# Substitutions in a minibinder against a YkyB-like protein

The target was a YkyB-like protein from Bacillota.

Target sequence: MRYLKQNELDLASRYLFLSMAITVIRQDRKHMEQGKFKIKEPYMEMLGKMELEARKERRELRKQMDQMKLQVVESGRNDSFTSFLFLAHGYEEKRNYFNPAIRKKVENILFELMRRSQRSVQHDDQQPKVSNGNGPQE

Starting binder sequence: MSESERKVIRKIIKAAEKAIKPLKKKLKYLKKKGNPKNARDRRKIWDLESKISAAEDIVAYLKEELR

In silico complex, binder last:
Amino acid sequence: MRYLKQNELDLASRYLFLSMAITVIRQDRKHMEQGKFKIKEPYMEMLGKMELEARKERRELRKQMDQMKLQVVESGRNDSFTSFLFLAHGYEEKRNYFNPAIRKKVENILFELMRRSQRSVQHDDQQPKVSNGNGPQE
Amino acid sequence: MSESERKVIRKIIKAAEKAIKPLKKKLKYLKKKGNPKNARDRRKIWDLESKISAAEDIVAYLKEELR
Repeated sequence: MRYLKQNELDLASRYLFLSMAITVIRQDRKHMEQGKFKIKEPYMEMLGKMELEARKERRELRKQMDQMKLQVVESGRNDSFTSFLFLAHGYEEKRNYFNPAIRKKVENILFELMRRSQRSVQHDDQQPKVSNGNGPQE
Repeated sequence: MSESERKVIRKIIKAAEKAIKPLKKKLKYLKKKGNPKNARDRRKIWDLESKISAAEDIVAYLKEELR
């Protein structure tokens, strides 16, 4: 039975797939650190910036989800499908996702993060940085 | 759209069609043999229908993108 508003579904879905993207980036950083590359530092720097961008966005999404008492958790998985339970202020809604479609959604987020990080790298060289530390809240 | 992107899309369509076929067979069996008054049987049917719908929706969307 469907109880989530569209904005609630969009928010929780973004949080969910962004969290998967962070996991993928961390795993790829680990594999690239161990891999045989002649020069790996530019790739490691890009992955690091992508992770930083993704974690900043996820923190904001988590704040919004907490304000709305919105949660999403994995409730089951097999080779073809993954199920998620969306919890919103006393209501719950189960959704099944086809695993290759999940992979495609995560891939799209990774491309988005890569583009955002490339712009940040170019601008960082030409813009003075002002300390705007949020403090460690990770 | 690049040929590399088209190949990925075709692979996803093929995987979905491969996954749908046995689910439809299982659904037909459960609808014939299942007890509609049993909540566990109703949940199994609902879950299969949801998975089939999720995969069929993706196939339809991706076939449209290939056109």

All structures and effects on binding described here were computed, and experiments would be needed to confirm them.

## The first helix and the target's strands

The first candidate carried L23N, in the binder's first helix, where Leu23 had packed against Phe81 on a strand of the target. The predicted effect was neutral, and the starting design remained the template. Asn23 made no lasting contact, and the binder adopted a different pose. A small polar amide is a poor partner for an aromatic ring, but the new pose may have compensated, so the result did not show that leucine was dispensable in the original one.

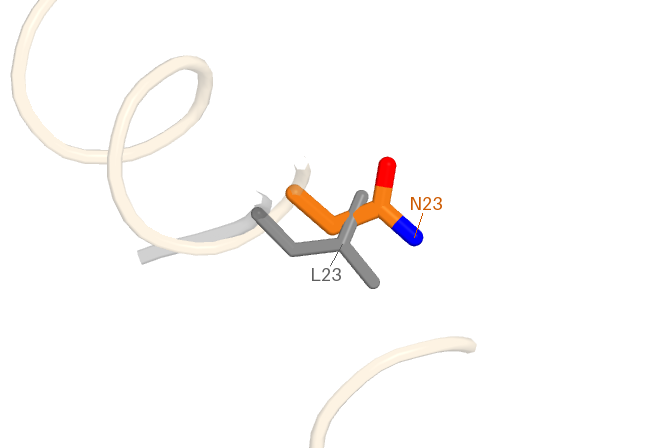
L23N, with the old binder laid onto the new pose and no target residue near enough to draw; close-ups show the old side chain in gray, the new one in orange and target residues in blue. Throughout, dashed lines are the polar contacts of just the one model drawn; the text goes by what most predictions agree on, which may be fewer bonds.

A19L+L23I altered neighbouring turns of the same helix. Ala19 had only grazed the target's Ser80 and Phe98, while Leu23 lay against Phe81. The pair was predicted to destabilize the complex and was dropped. No reliable pose emerged. Crowding at position 19 or the different branching of isoleucine could have been responsible, but the two could not be separated.

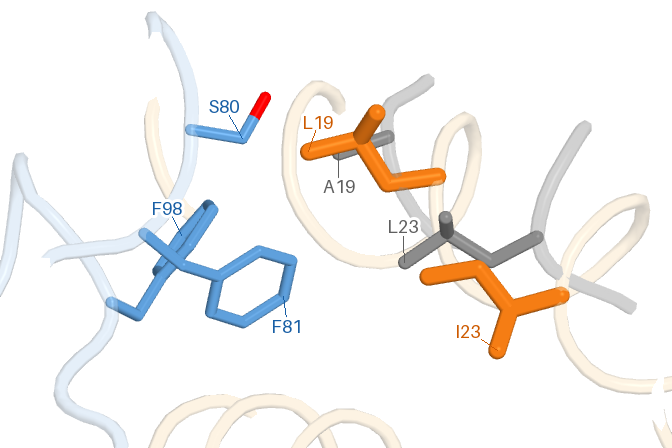
A19L+L23I with the target's Ser80, Phe81 and Phe98.

I12F+A16Y+A19Q+K51M involved both helices. In the first, Ile12 had rested on the target's Pro100, Ala16 on Phe98, and Ala19 lightly on Ser80 and Phe98; in the second, Lys51 had packed against Phe81 and Asn96. The predicted effect was negative, and the template was kept. The binder could not be placed with confidence. The first-helix substitutions all added bulk to one face, which may have held it away from the target, although no single one could be blamed.

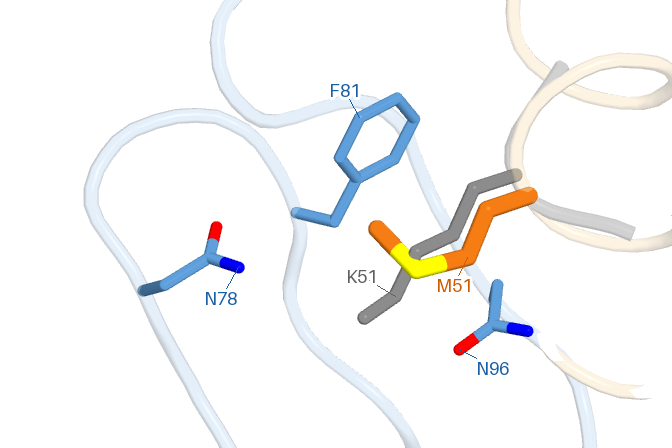
K51M, with the candidate laid onto the earlier pose, beside the target's Asn78, Phe81 and Asn96.

V8R lay near the start of the first helix, where Val8 had made no steady contact with the target. The substitution was predicted to stabilize the complex, and this candidate became the template. Arg8 formed a salt bridge with Glu107 on a target helix, while also coming close to the like charge of Lys104. The long, positively charged side chain reached a partner unavailable to valine, and that attraction probably outweighed the nearby repulsion.

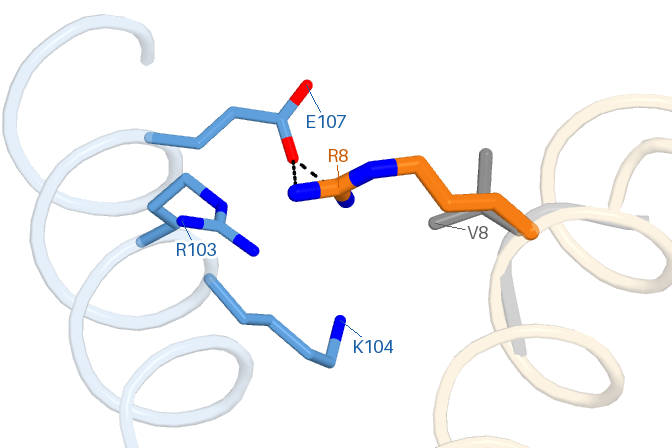
V8R with the target's Arg103, Lys104 and Glu107.

L23R placed arginine where the binder's Leu23 had packed on the target's Phe81. Here the predicted effect was strongly negative, and the substitution was discarded. The model yielded no dependable pose. A long, charged side chain was probably hard to accommodate in the space that leucine had occupied against the ring.

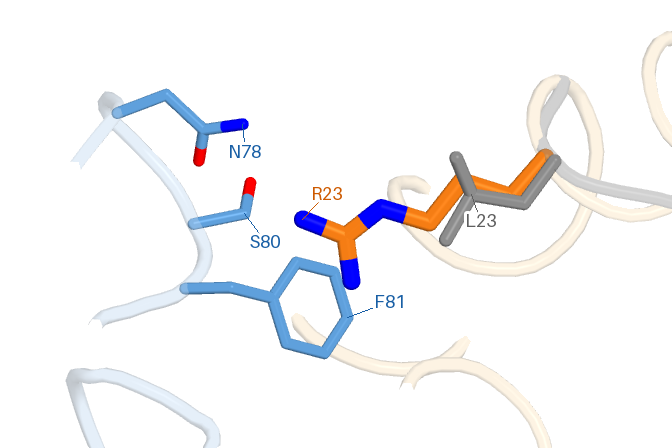
L23R, with the candidate laid onto the earlier pose, beside the target's Asn78, Ser80 and Phe81.

L23F exchanged the same leucine, with its contact to Phe81, for an aromatic residue. A large destabilization was predicted, so Leu23 stayed. Again the binding pose was uncertain. Since phenylalanine is also hydrophobic, the result suggested that size and shape mattered at this position, and that a rigid ring fitted poorly.

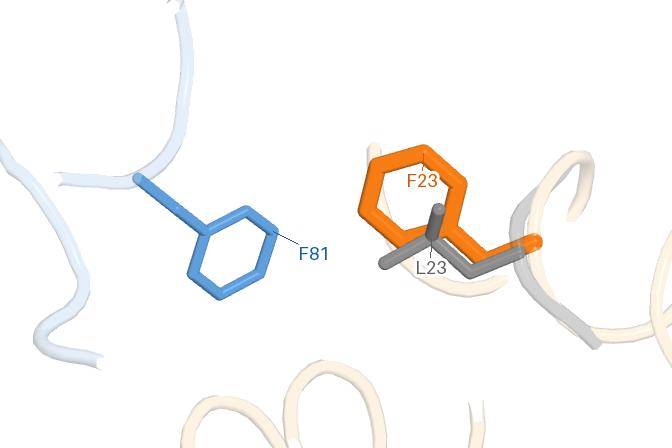
L23F with the target's Phe81.

## The polar contacts and their surroundings

I12M+D47R combined a substitution in each helix. Ile12 had packed on the target's Pro100, and Asp47 had formed a salt bridge with Lys94 and a hydrogen bond with Asn96. The pair was predicted to destabilize the complex severely and was not retained. No trustworthy pose was found. Arginine would put a positive charge where a carboxylate had paired with Lys94, a plausible cause, although the flexible methionine may also have contributed.

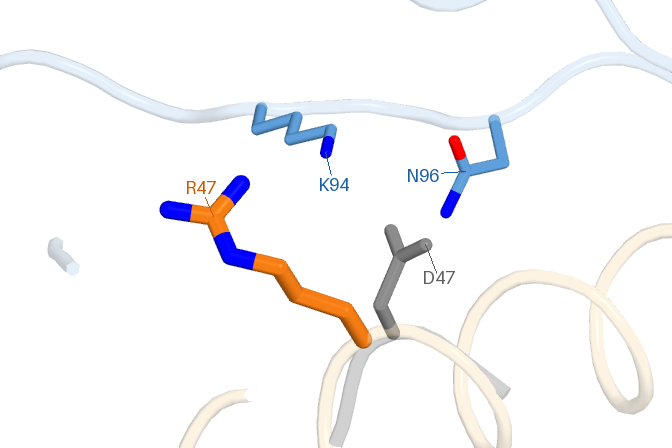
D47R, with the candidate laid onto the earlier pose, beside the target's Lys94 and Asn96.

L23N+L62M replaced the binder's Leu23, which lay on the target's Phe81, and Leu62 in the second helix, which lay on Lys104. The predicted effect was negative, leaving the template unchanged. Asn23 only brushed Phe81 and Met62 only brushed Lys104, although the binder's Ala19 now packed on Phe81. Looser packing at both sites probably accounted for the loss. L23N alone had been neutral, but on an earlier template and in another pose, so the fault could not be assigned to L62M.

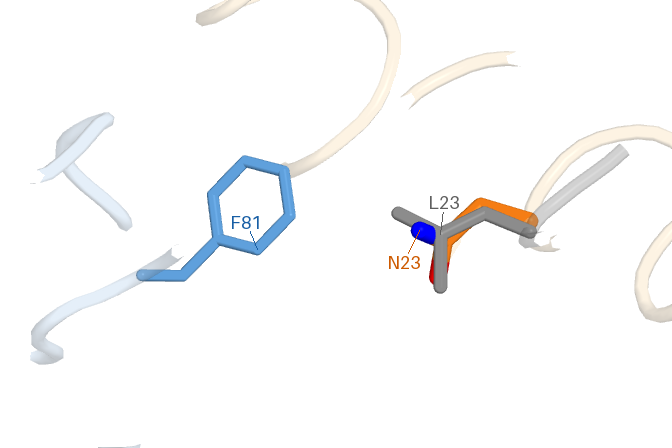
L23N with the target's Phe81.

R8H+D47E altered the binder's Arg8, which bridged to the target's Glu107 near Lys104, and Asp47, which engaged Lys94 and Asn96. For this pair the predicted effect was strongly negative, and neither substitution was kept. The pose could not be established. Histidine is shorter than arginine and mostly uncharged at neutral pH, while glutamate keeps the charge of aspartate but carries it farther out. Either could have disrupted a salt bridge.

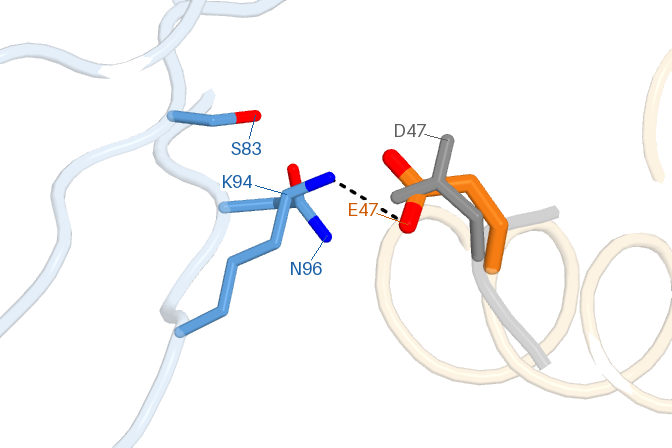
D47E with the target's Ser83, Lys94 and Asn96.

## The helix faces around Phe98

A55L enlarged a second-helix residue that had packed against the target's Phe81 and Phe98. Predicted stability was essentially unchanged, and the template kept Ala55. Leu55 touched the same rings, and in the first helix Ile9 and Ile12 gained packing on Lys104, as did Ala15 on Phe98. The site appeared to have room for a larger aliphatic side chain, but the added contacts brought no evident benefit.

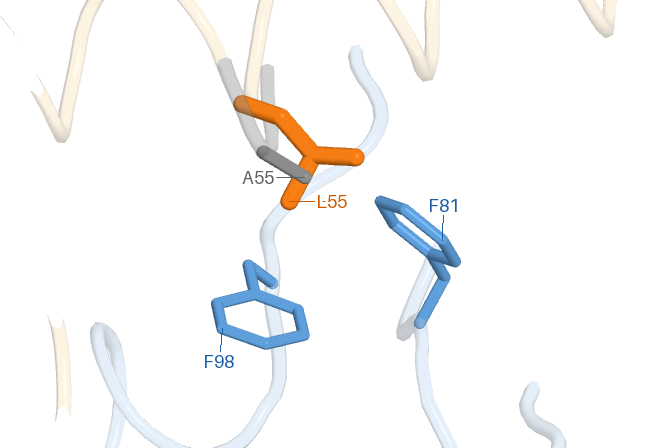
A55L with the target's Phe81 and Phe98.

I58V removed a carbon from the binder's Ile58, which had rested on Ala101 in a target helix. The predicted effect was positive, and Val58 entered the template. Valine packed on the target's Phe98, and the binder's Ala19 gained contact with Phe81. The shorter side chain, still branched and hydrophobic, may have let the helices settle more snugly onto the aromatic patch.

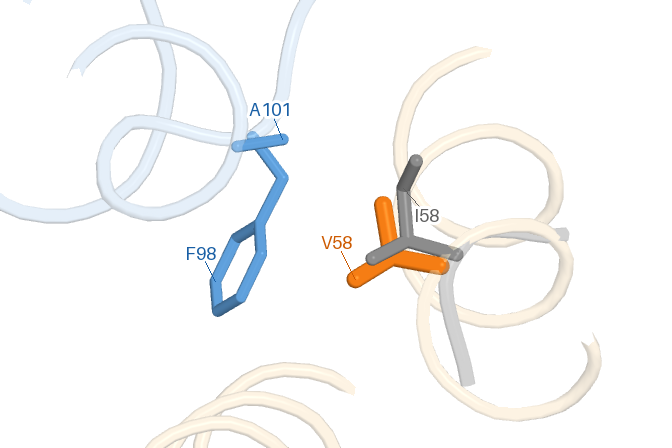
I58V with the target's Phe98 and Ala101.

A15L+E17K+K44R+R67K was spread along the binder. Ala15 had lightly touched the target's Phe98, whereas Glu17 in the first helix, Lys44 in the second and the terminal Arg67 had no stable partners on the target. Together they were predicted to stabilize the complex, and all were carried forward. Leu15 grazed both Phe98 and Pro100, and the other new residues stayed out of contact. Extra hydrophobic cover may have helped, but these light contacts explained little and no substitution was tested alone.

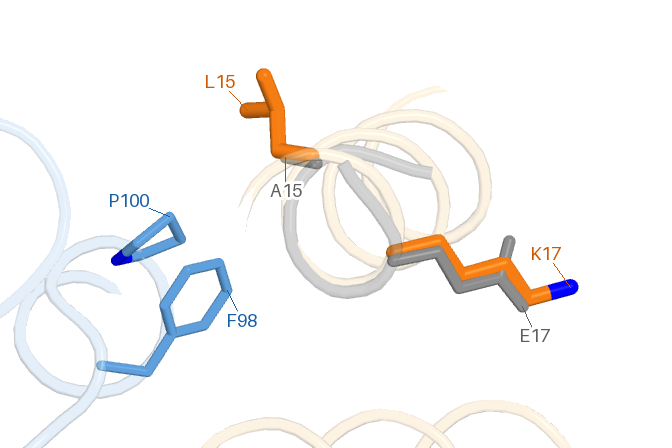
A15L+E17K with the target's Phe98 and Pro100.

## The interface and its periphery

Y61E+K63E introduced acidic residues late in the second helix, where neither Tyr61 nor Lys63 had steadily contacted the target. The predicted effect was positive, making this candidate the new template. Neither glutamate engaged the target, but contacts shifted elsewhere. The binder's Ile9 and Ile12 gained packing on Lys104, and Leu15 on Phe98. Meanwhile, Glu5 lost a salt bridge with Lys104, Ala19 left Phe81, and Ala55 left Phe98. The benefit was probably indirect, perhaps arising from a less positive binder surface or a small shift in seating.

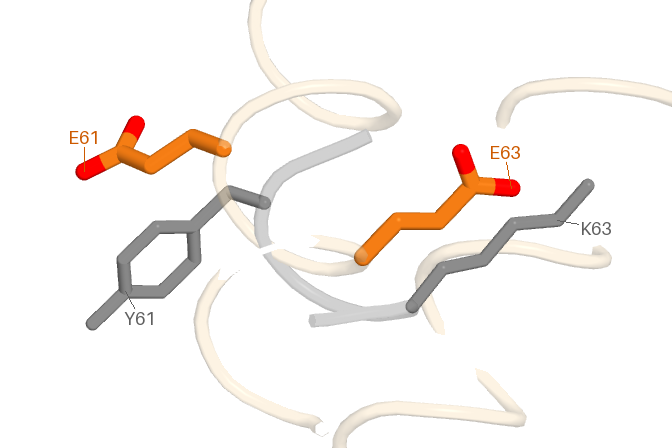
Y61E+K63E, with no target residue near enough to draw.

L23V+R43E shortened the binder's Leu23, the partner of the target's Phe81, and reversed the charge of Arg43, a second-helix residue without steady target contact. Destabilization was predicted, and the pair was set aside. Val23 scarcely reached Phe81, and Glu43 found no partner. Ile9 and Ile12 also lost their packing on Lys104, and Leu15 its packing on Phe98. Valine may have been too short to support the first helix in this pose, although an effect of R43E could not be excluded.

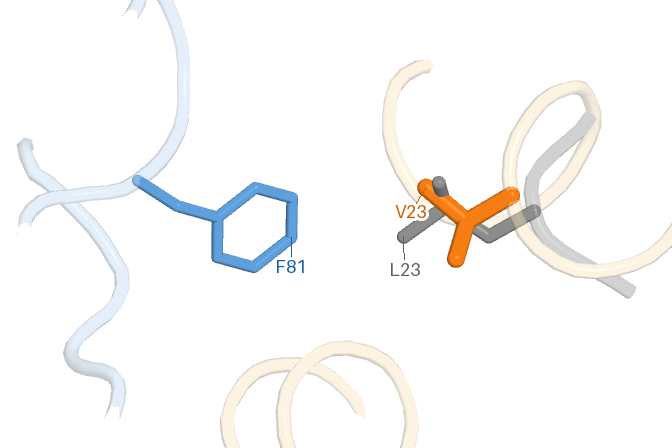
L23V with the target's Phe81.

D57Q removed a negative charge from the second helix, where Asp57 had no persistent contact with the target. The prediction showed no appreciable difference, and the template stood. Gln57 likewise made no contact, consistent with a position that tolerated either polar side chain.

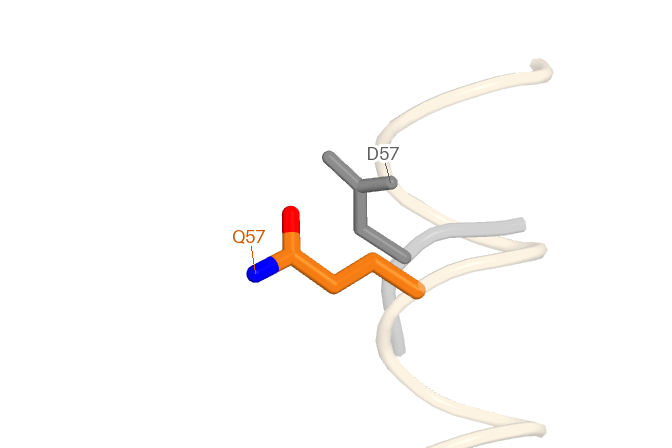
D57Q, with no target residue near enough to draw.

R8K+L23I+A54V+E65A affected both helices. The binder's Arg8 had bridged to the target's Glu107, Leu23 had packed on Phe81, Ala54 had grazed Asn96, and Glu65 had formed a salt bridge with Lys104. The combination was predicted to destabilize the complex greatly and was rejected. Lys8 and Ile23 kept their predecessors' partners, and Val54 packed on Tyr97, but Ala65 made no contact. Packing was also lost between Ile9 and Lys104, Trp46 and Lys94, and Val58 and Ala101. The missing salt bridge and displacement by the bulkier Val54 were both plausible causes, though neither was isolated.

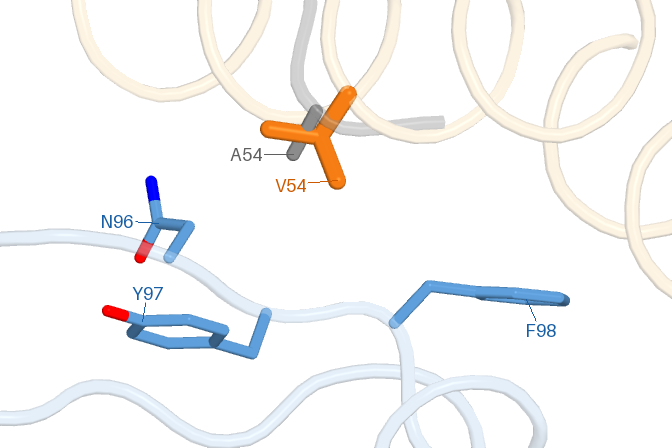
A54V with the target's Asn96, Tyr97 and Phe98.

## What the predictions favored

The best design carried V8R+A15L+E17K+K44R+I58V+Y61E+K63E+R67K. It was predicted to form a far more stable complex than the starting design, and its interface was modelled with confidence.

Final binder sequence: MSESERKRIRKIIKLAKKAIKPLKKKLKYLKKKGNPKNARDRRRIWDLESKISAAEDVVAELEEELK

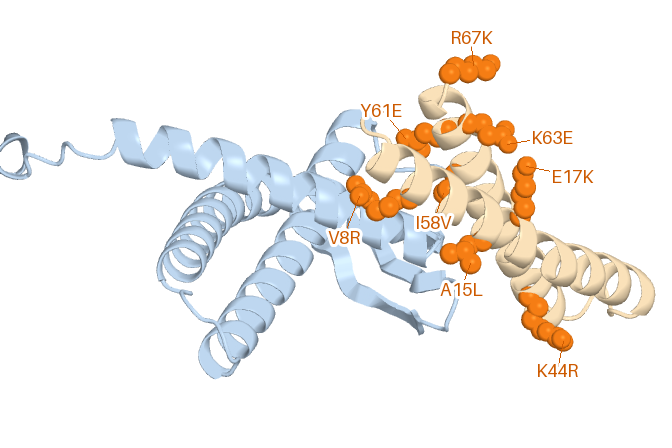
The whole final complex, with the target in pale blue, the binder in pale orange and the side chains that differ from the start as orange spheres.

The predictions favored small to medium aliphatic side chains over the target's Phe81, Phe98, Pro100 and Ala101. The binder's Leu23 and Ala55 covered Phe81, aided by Lys51. Leu15, Ala16, Ala19 and Val58 covered Phe98, with Ile12 and Leu15 on Pro100 and Val58 also on Ala101. Valine was preferred to isoleucine at position 58, position 55 accepted alanine or leucine, and nothing tried at position 23 improved on leucine.

Around this patch, the predictions favored complementary charges. Arg8 paired with the target's Glu107, and Glu65 with Lys104, against which Ile9, Ile12 and Leu62 also packed. Asp47 paired with Lys94, which was flanked by Trp46, and both Asp47 and Ser50 formed hydrogen bonds with Asn96. Acidic residues at positions 61 and 63 were favored as a pair, without touching the target.

The clearest substitutions to avoid were arginine and phenylalanine at position 23. On the weaker evidence of combined substitutions, the predictions also disfavored extra bulk across positions 12, 16 and 19, replacement of Asp47, and loss of the charge at position 8 or 65.